Biochemist: What surface does this nanobody cover on Oryzias Ragulator complex protein LAMTOR5?

Structural biologist: A largely nonpolar patch where the N-terminal helix meets several strands, rimmed by polar loops. Every structure and every gain, loss or tie we discuss is computed, not measured.

Biochemist: Here is the target: MESTLEQHLDDTMKNPGVLGILCTDQQGHNLGCRGSLSDEHGGVVSVLAKQAAALTRDLTDTPTVCLESESGNILVRSHGTITVAVHKMHGEDNGTSWSCVVKK

And the starting nanobody, numbered sequentially rather than by an antibody scheme: QVQLVESGGGSVQPGESLRLSCQASGRISDFVSVAWYRQAPGKQRELVARILSDGSTNYGDSAWGRFTISRDNTRNTVYLQMTSLNVEDTAVYYCNGVTPRSSSPFDFAEYWGRGTQVTVSS

Modelled complex:
């Protein structure tokens, strides 16, 4: 039987253009991952999210970090005690609020 | 709306044991993570223990071999068994639960209990 986390990870991988997902806690512990993101990224992802939150100092709105590169975009966002990173092919816009799209 | 209710706190002497319980109003199996945090006066809230939906566990540094987290899905409850308690373990202990929301991979509902006081004094 697939756990709730496993189903969440699997459902995310079904979104067009998603290459990987990683969920960590605030200390970088890997809570689960799929695809291009793995244990190796947990520490960096959690630290990146913490630094972004400190930069904005917004207690009611959590920043999203978008890392654009030739291999796609990595979106990092915290929600309470959980940090999520999604690796997505660039140029994919599936109409969701969590897509990082540069509009010019 | 899910509620988390802690119980089992109290006053004990150093070296004694306590078992904390966290009962959910919804299904505990729907949580990605259920965790115990604690906050002592003048300190930041810190992770004590976490149990994931697949049963795997993580422990904070403060637990160091003395505490065990477990889950009973039939009772819809997560437990924290604390042994060899000392004065530094005096704190309010909070149950925390996280469930995913379907609106995005980043969207989670996070729930906190009101906490249960643990006091260790000679």
């Amino acid at each position: 039987m697939e756990s709730t986390l496993e189903q969440h990870l699997d459902d995310t991988m079904k979104n067009p253009g998603v290459l990987g997902i990683l969920c960590t806690d605030q200390q970088g512990h890997n809570l689960g991952c799929r695809g291009s993101l793995s244990d190796e990224h947990g520490g960096v992802v959690s630290v990146l999210a913490k630094q972004a939150a400190a930069l904005t100092r917004d207690l009611t709105d959590t920043p999203t970090v978008c890392l654009e590169s030739e291999s796609g975009n990595i979106l990092v966002r915290s929600h309470g005690t959980i940090t999520v990173a999604v690796h997505k092919m660039h140029g994919e816009d599936n109409g969701t609020s969590w897509s990082c799209v540069v509009k010019k | 709306q899910v509620q988390l209710v802690e119980s089992g706190g109290g006053s004990v002497q150093p070296g004694e044991s306590l078992r904390l319980s966290c009962q959910a109003s919804g299904r505990i199996s729907d949580f990605v993570s259920v965790a115990w945090y604690r906050q002592a006066p003048g300190k930041q809230r810190e992770l004590v223990a976490r149990i994931l939906s697949d049963g795997s566990t993580n422990y904070g540094d403060s637990a160091w071999g003395r505490f065990t987290i477990s889950r009973d899905n039939t009772r819809n409850t997560v437990y924290l068994q604390m042994t060899s308690l000392n004065v530094e373990d005096t704190a309010v202990y909070y149950c925390n639960g996280v469930t995913p929301r379907s609106s995005s991979p980043f969207d989670f509902a996070e729930y906190w209990g009101r906490g249960t006081q643990v006091t260790v004094s000679s």

Does the variant with V98F and P105F, both in CDR3, leave predicted binding unchanged?

Structural biologist: No, it goes down sharply. Binder V98 sits against target I82, while P105 touches target T12, V86 and W98 and hydrogen-bonds to H8 through its backbone. The variant has no reliable pose; either phenylalanine may be too bulky.

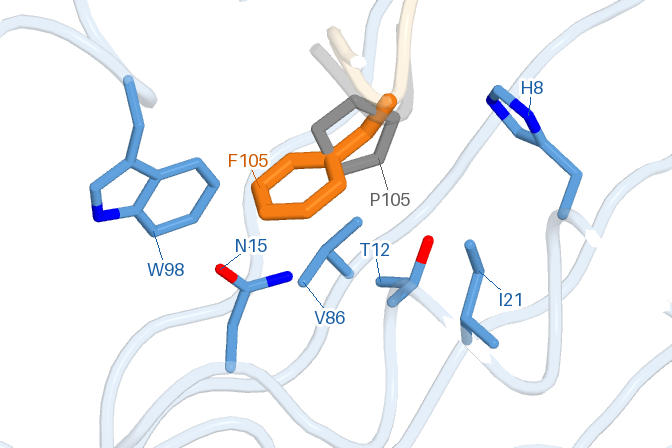
P105F near target H8, T12, V86 and W98, with the old side chain gray, the new orange and target residues blue. Here and below, any dashes link polar atoms that lie close in one sampled model; the discussion ignores those that don't recur across predictions.

Biochemist: Does the P105F, F108L, E110F variant retain less predicted affinity than the running best?

Structural biologist: Yes, far less, and its placement is uncertain. Binder F108 lies against target H79, I82 and V84, and E110 hydrogen-bonds to target T81. Phenylalanine cannot replace those side-chain bonds, but any of the edits could be responsible.

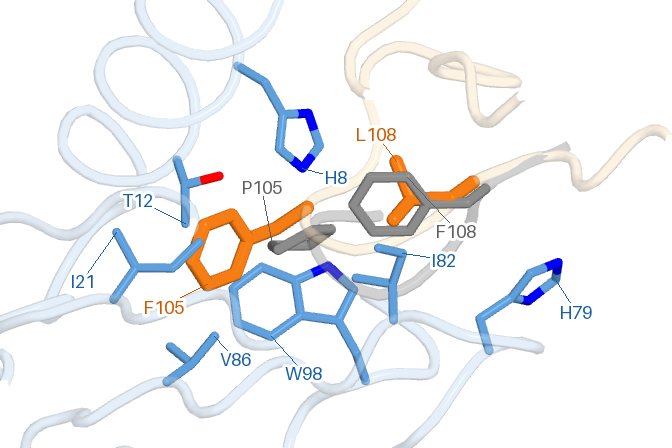
P105F and F108L laid onto the earlier pose, near target H8, H79 and I82.

Biochemist: Is it true that R50K with P100Y would leave predicted binding unaffected?

Structural biologist: No, it would drop steeply, with no dependable pose. R50 in CDR2 forms a salt bridge with target D25, and P100 in CDR3 rests on the target helix at T4 and H8. Lysine keeps the charge with less reach; tyrosine gives up proline's rigidity.

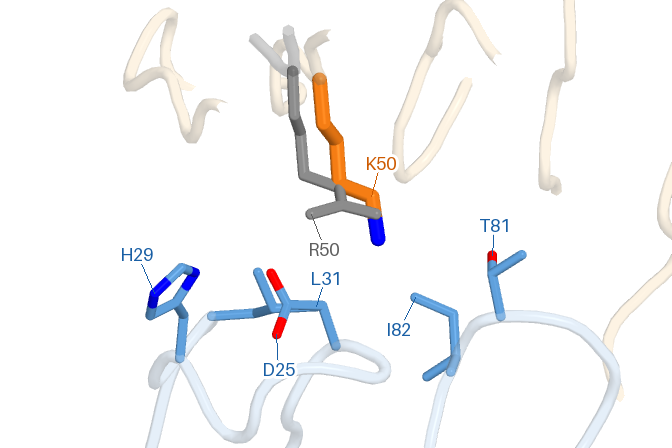
R50K near target D25, H29 and L31.

Biochemist: Is predicted binding impaired by S104M with F106Y?

Structural biologist: Yes, severely. Binder S104 touches target W98, and F106 lies across target L75, R77, V84, V86 and W98. Both side chains grow, but without a trustworthy pose I cannot separate their effects.

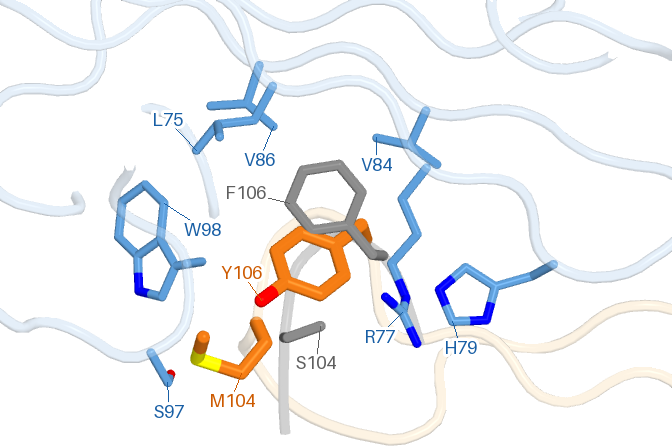
F106Y and S104M near target L75, R77 and W98.

Biochemist: Tell me whether the N58A, R101Y variant gains or loses predicted affinity.

Structural biologist: It loses affinity, and its pose is unresolved. N58 in CDR2 leans on target H29, whereas binder R101 only grazes target H8. Alanine may be too short to keep the H29 contact.

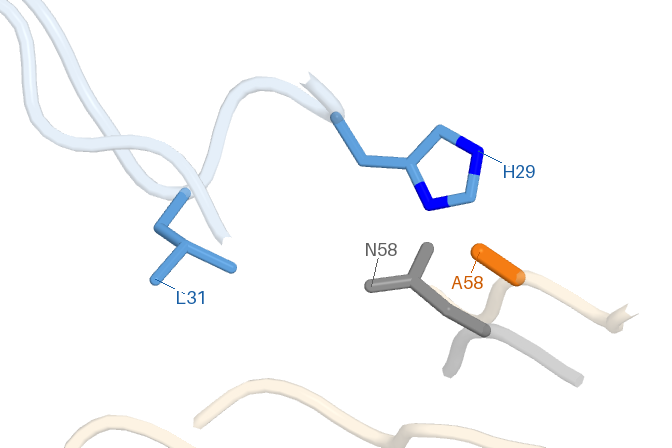
N58A near target H29 and L31.

Biochemist: Do N58V and P105D leave computed binding unchanged?

Structural biologist: No, it falls a long way, and no clear pose emerges. Valine removes the amide beside target H29. Aspartate brings charge to proline's seat by target V86 and W98, plausibly a costly place to shed water.

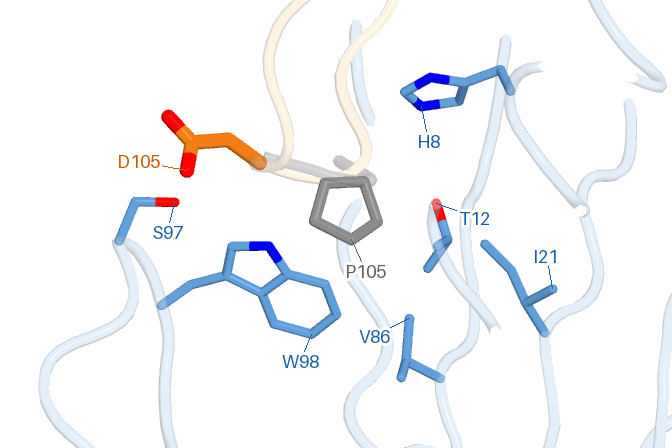
P105D near target H8, V86 and W98.

Biochemist: Does the P100R, S103R variant retain less predicted affinity?

Structural biologist: Yes, much less. Binder P100 fits against the target helix, while S103 just brushes target W98. Long, charged arginines might disrupt CDR3, though the pose is too uncertain to tell.

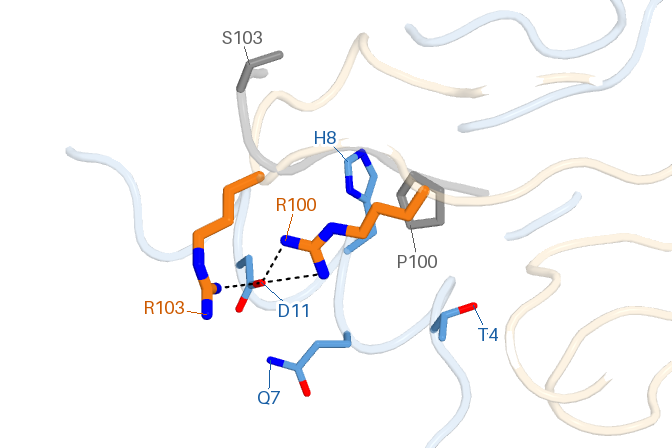
P100R and S103R near target T4, H8 and D11.

Biochemist: Is it true that D30I with S104M would leave modelled binding unaffected?

Structural biologist: No, it would drop greatly, without a credible pose. D30 in CDR1 hardly reaches target T4. Methionine beside target W98 has now appeared in two large losses, making it a suspect, though never alone.

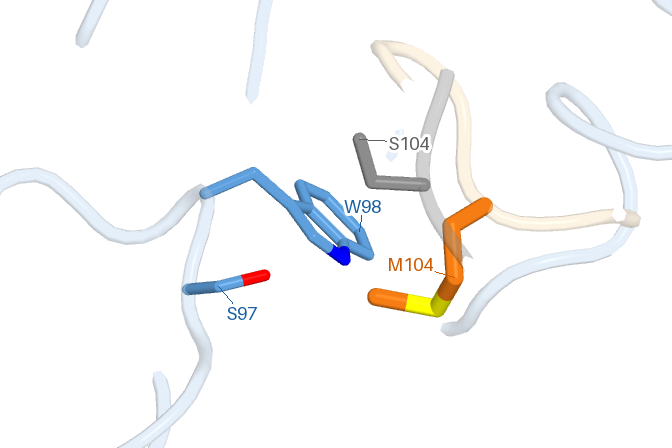
S104M near target S97 and W98.

Biochemist: Is predicted binding impaired by S104D with F106Y?

Structural biologist: Not at all; it's enhanced, and this becomes the running best. Binder Y106 keeps the ring against target R77, V84, V86 and W98 and adds a hydrogen bond to the L75 backbone. Binder D104 leaves target W98 and skims H8. Only position 104 differs from the S104M, F106Y variant, so aspartate is favored over methionine there.

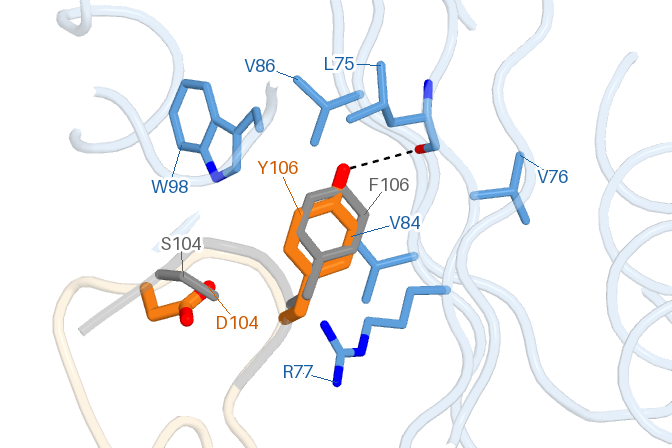
F106Y and S104D near target L75, R77 and W98.

Biochemist: With those carried forward, does the N96R, P100I variant gain or lose predicted affinity?

Structural biologist: It loses heavily and cannot be placed reliably. Binder N96 has only a glancing contact with target T81. Isoleucine keeps position 100 nonpolar, so perhaps proline's shape matters against the target helix, although the arginine could also be responsible.

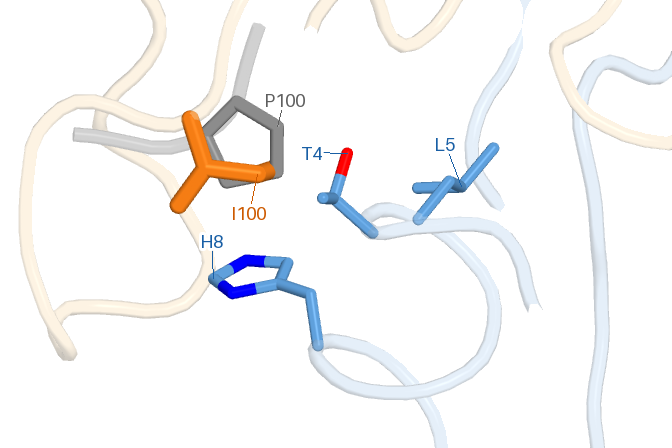
P100I near target T4, L5 and H8.

Biochemist: Do D30N, L52M and Y106I leave predicted binding unchanged?

Structural biologist: No, it goes far down, with no settled pose. Binder D30 is peripheral, but L52 in CDR2 meets target L31. Isoleucine at 106 lacks both the broad ring and the hydroxyl that reaches target L75.

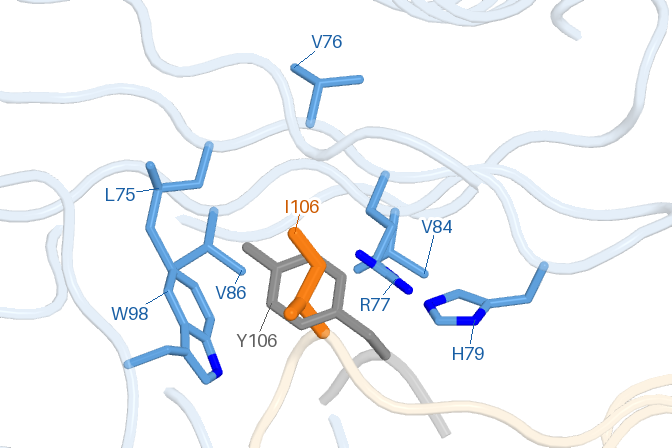
Y106I near target L75, R77 and V86.

Biochemist: Does the V98F, Y106I variant retain less computed affinity?

Structural biologist: Yes, far less. Binder F98 still meets target I82. Binder I106 gains a backbone hydrogen bond to target H79 but loses L75 and W98. Elsewhere, new contacts form with target S3 and T4, while binder N58 leaves target H29 and P100 leaves T4. I infer that the nanobody shifts into a poorer fit.

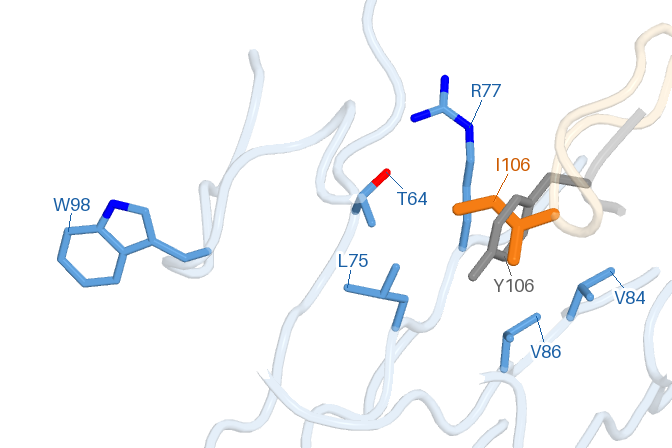
Y106I near target R77, V84 and W98.

Biochemist: Is it true that V32L, V98W and F108S would leave predicted binding unaffected?

Structural biologist: No, it would plunge, and the pose is doubtful. The binder valines touching target L5 and I82 both grow, while serine strips the ring from beside target H79 and V84. Crowding or a cavity could explain it.

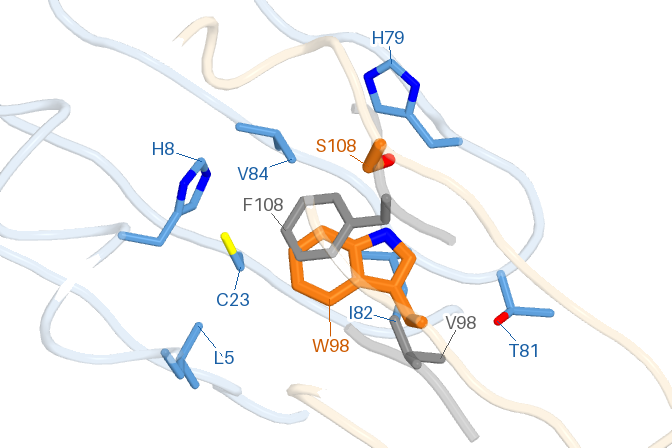
F108S and V98W near target H79, I82 and V84.

Biochemist: Is modelled binding impaired by N96Y with R101L?

Structural biologist: Yes, badly, with no convincing pose. These CDR3 residues only graze target T81 and H79, respectively, so their contacts don't explain the loss.

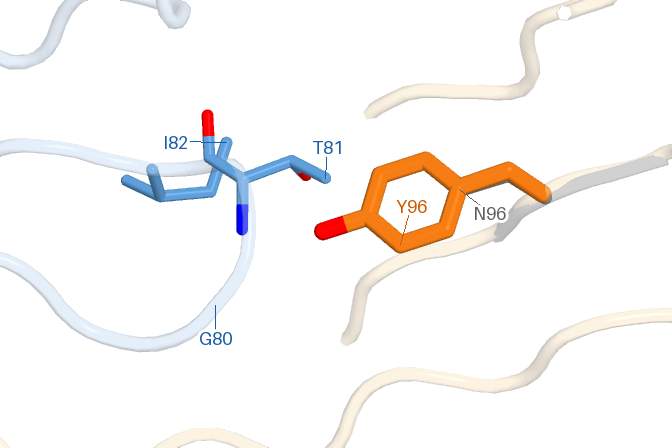
N96Y laid onto the earlier pose, near target G80, T81 and I82.

Biochemist: Tell me whether the R101Y, Y106F variant gains or loses predicted affinity.

Structural biologist: Neither; it is about the same, so the running best stays. Binder Y101 makes no lasting target contact. F106 loses the hydrogen bond to target L75 but covers the same patch, suggesting the ring matters more than the hydroxyl.

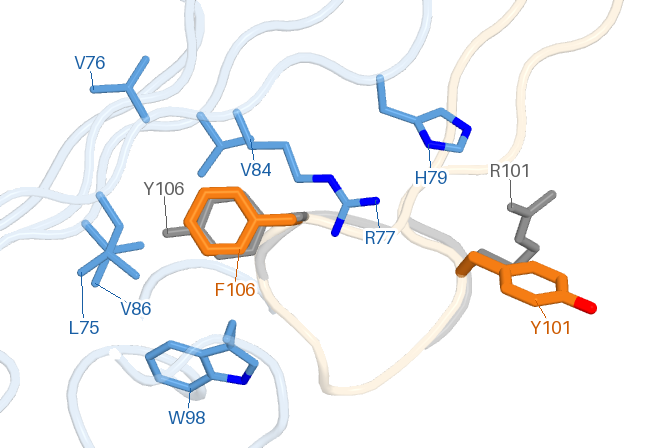
Y106F and R101Y near target L75, R77 and H79.

Biochemist: Do D30R, V32S and T99H leave predicted binding unchanged?

Structural biologist: No, it goes up, giving a new running best. Binder R30 forms a salt bridge with target E2, S32 still touches target L5, and H99 loses threonine's faint contact with target T4. Binder F108 now reaches L5 too, although binder D54 sits near the like-charged target E6. The salt bridge may help, but no edit is isolated.

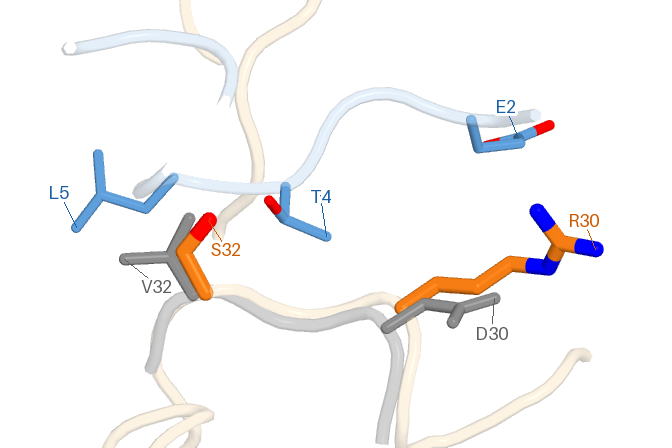
V32S and D30R near target E2, T4 and L5.

Biochemist: Does the R30D, S32P variant retain less predicted affinity than that?

Structural biologist: No, it holds more and becomes the running best. The bridge to target E2 disappears, so it is dispensable here. Binder P32 keeps the contact with target L5, and may stiffen CDR1 while offering that leucine a nonpolar partner.

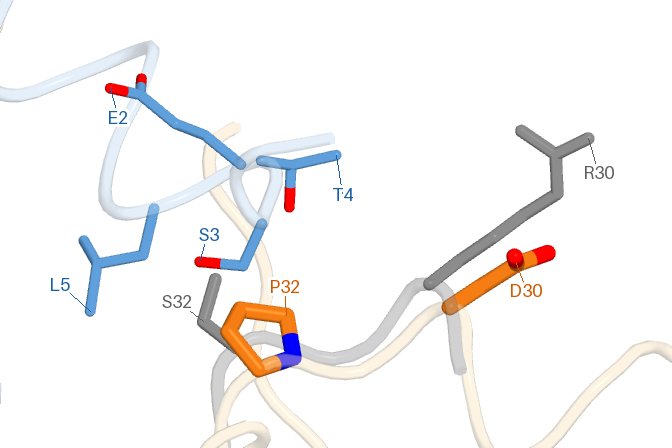
S32P and R30D near target E2, T4 and L5.

Biochemist: Is it true that N58Q with P100M would leave computed binding unaffected?

Structural biologist: No, it would drop sharply. Binder Q58 keeps target H29 and adds a hydrogen bond to the target N30 backbone, but M100 loses target T4. Binder Y37 also leaves target T81, F108 leaves L5, and P105 loses its bond to H8. Removing proline may loosen CDR3.

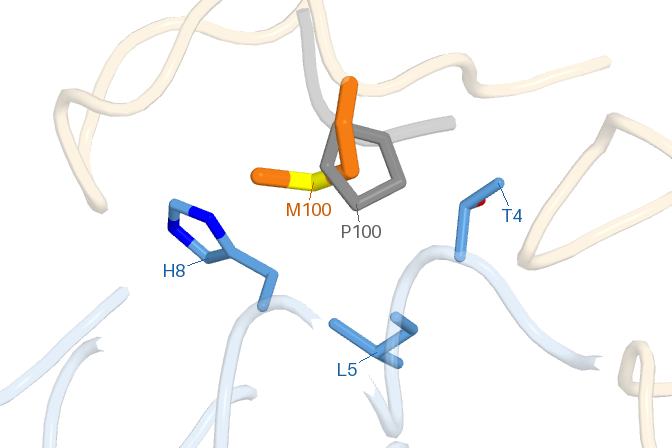
P100M near target T4, L5 and H8.

Biochemist: Is predicted binding impaired by D30Y with F108V?

Structural biologist: Yes, greatly. Binder Y30 only skims target T4, as aspartate does. V108 keeps target V84 but loses L5, I82 and H79, including the backbone hydrogen bond, and binder R50 packs less against target D25. Valine probably cannot fill the ring's space.

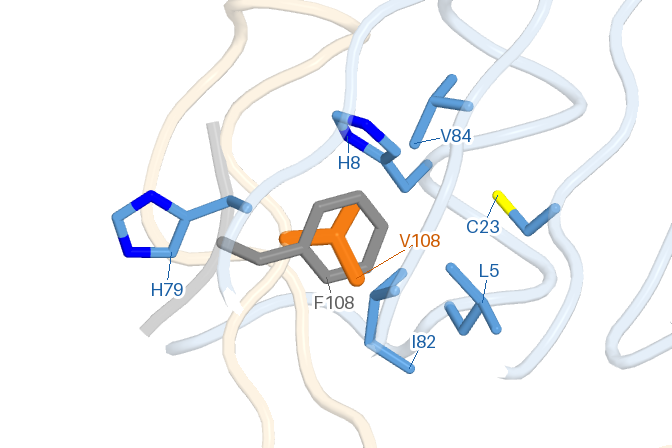
F108V near target L5, H79, I82 and V84.

Biochemist: Which design is best overall?

Structural biologist: The one carrying V32P, T99H, S104D and F106Y, with a confidently modelled interface and far better predicted binding than the start: QVQLVESGGGSVQPGESLRLSCQASGRISDFPSVAWYRQAPGKQRELVARILSDGSTNYGDSAWGRFTISRDNTRNTVYLQMTSLNVEDTAVYYCNGVHPRSSDPYDFAEYWGRGTQVTVSS

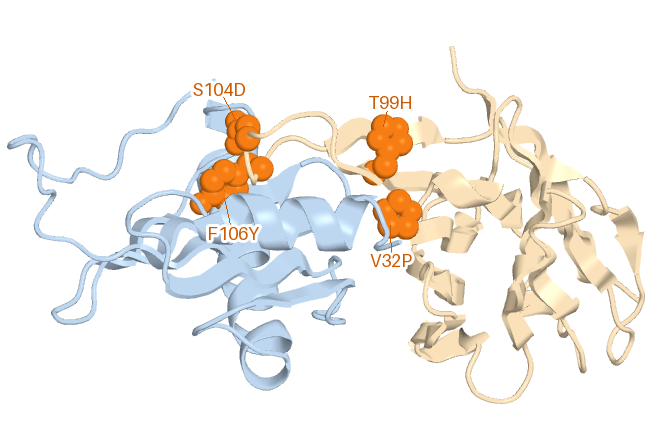
The final complex, target pale blue and binder pale orange, with side chains that differ from the start as orange spheres.

Biochemist: So what does this target want from a binder?

Structural biologist: The predictions favor a CDR3 with aromatic rings at 106, over target L75, R77, V84 and V86, and at 108, among target L5, H79 and I82. They favor binder prolines at 32, 100 and 105 along the target helix, a compact valine at 98 and aspartate at 104. Around the rim, the best design keeps binder R50 paired with target D25, L52 on L31, N58 on H29, and Y37, E110 and W112 around T81.

Since the edits come in groups, the cautions are inferences: avoid replacing those rings with smaller side chains, enlarging 98, removing the CDR3 prolines or putting methionine at 104.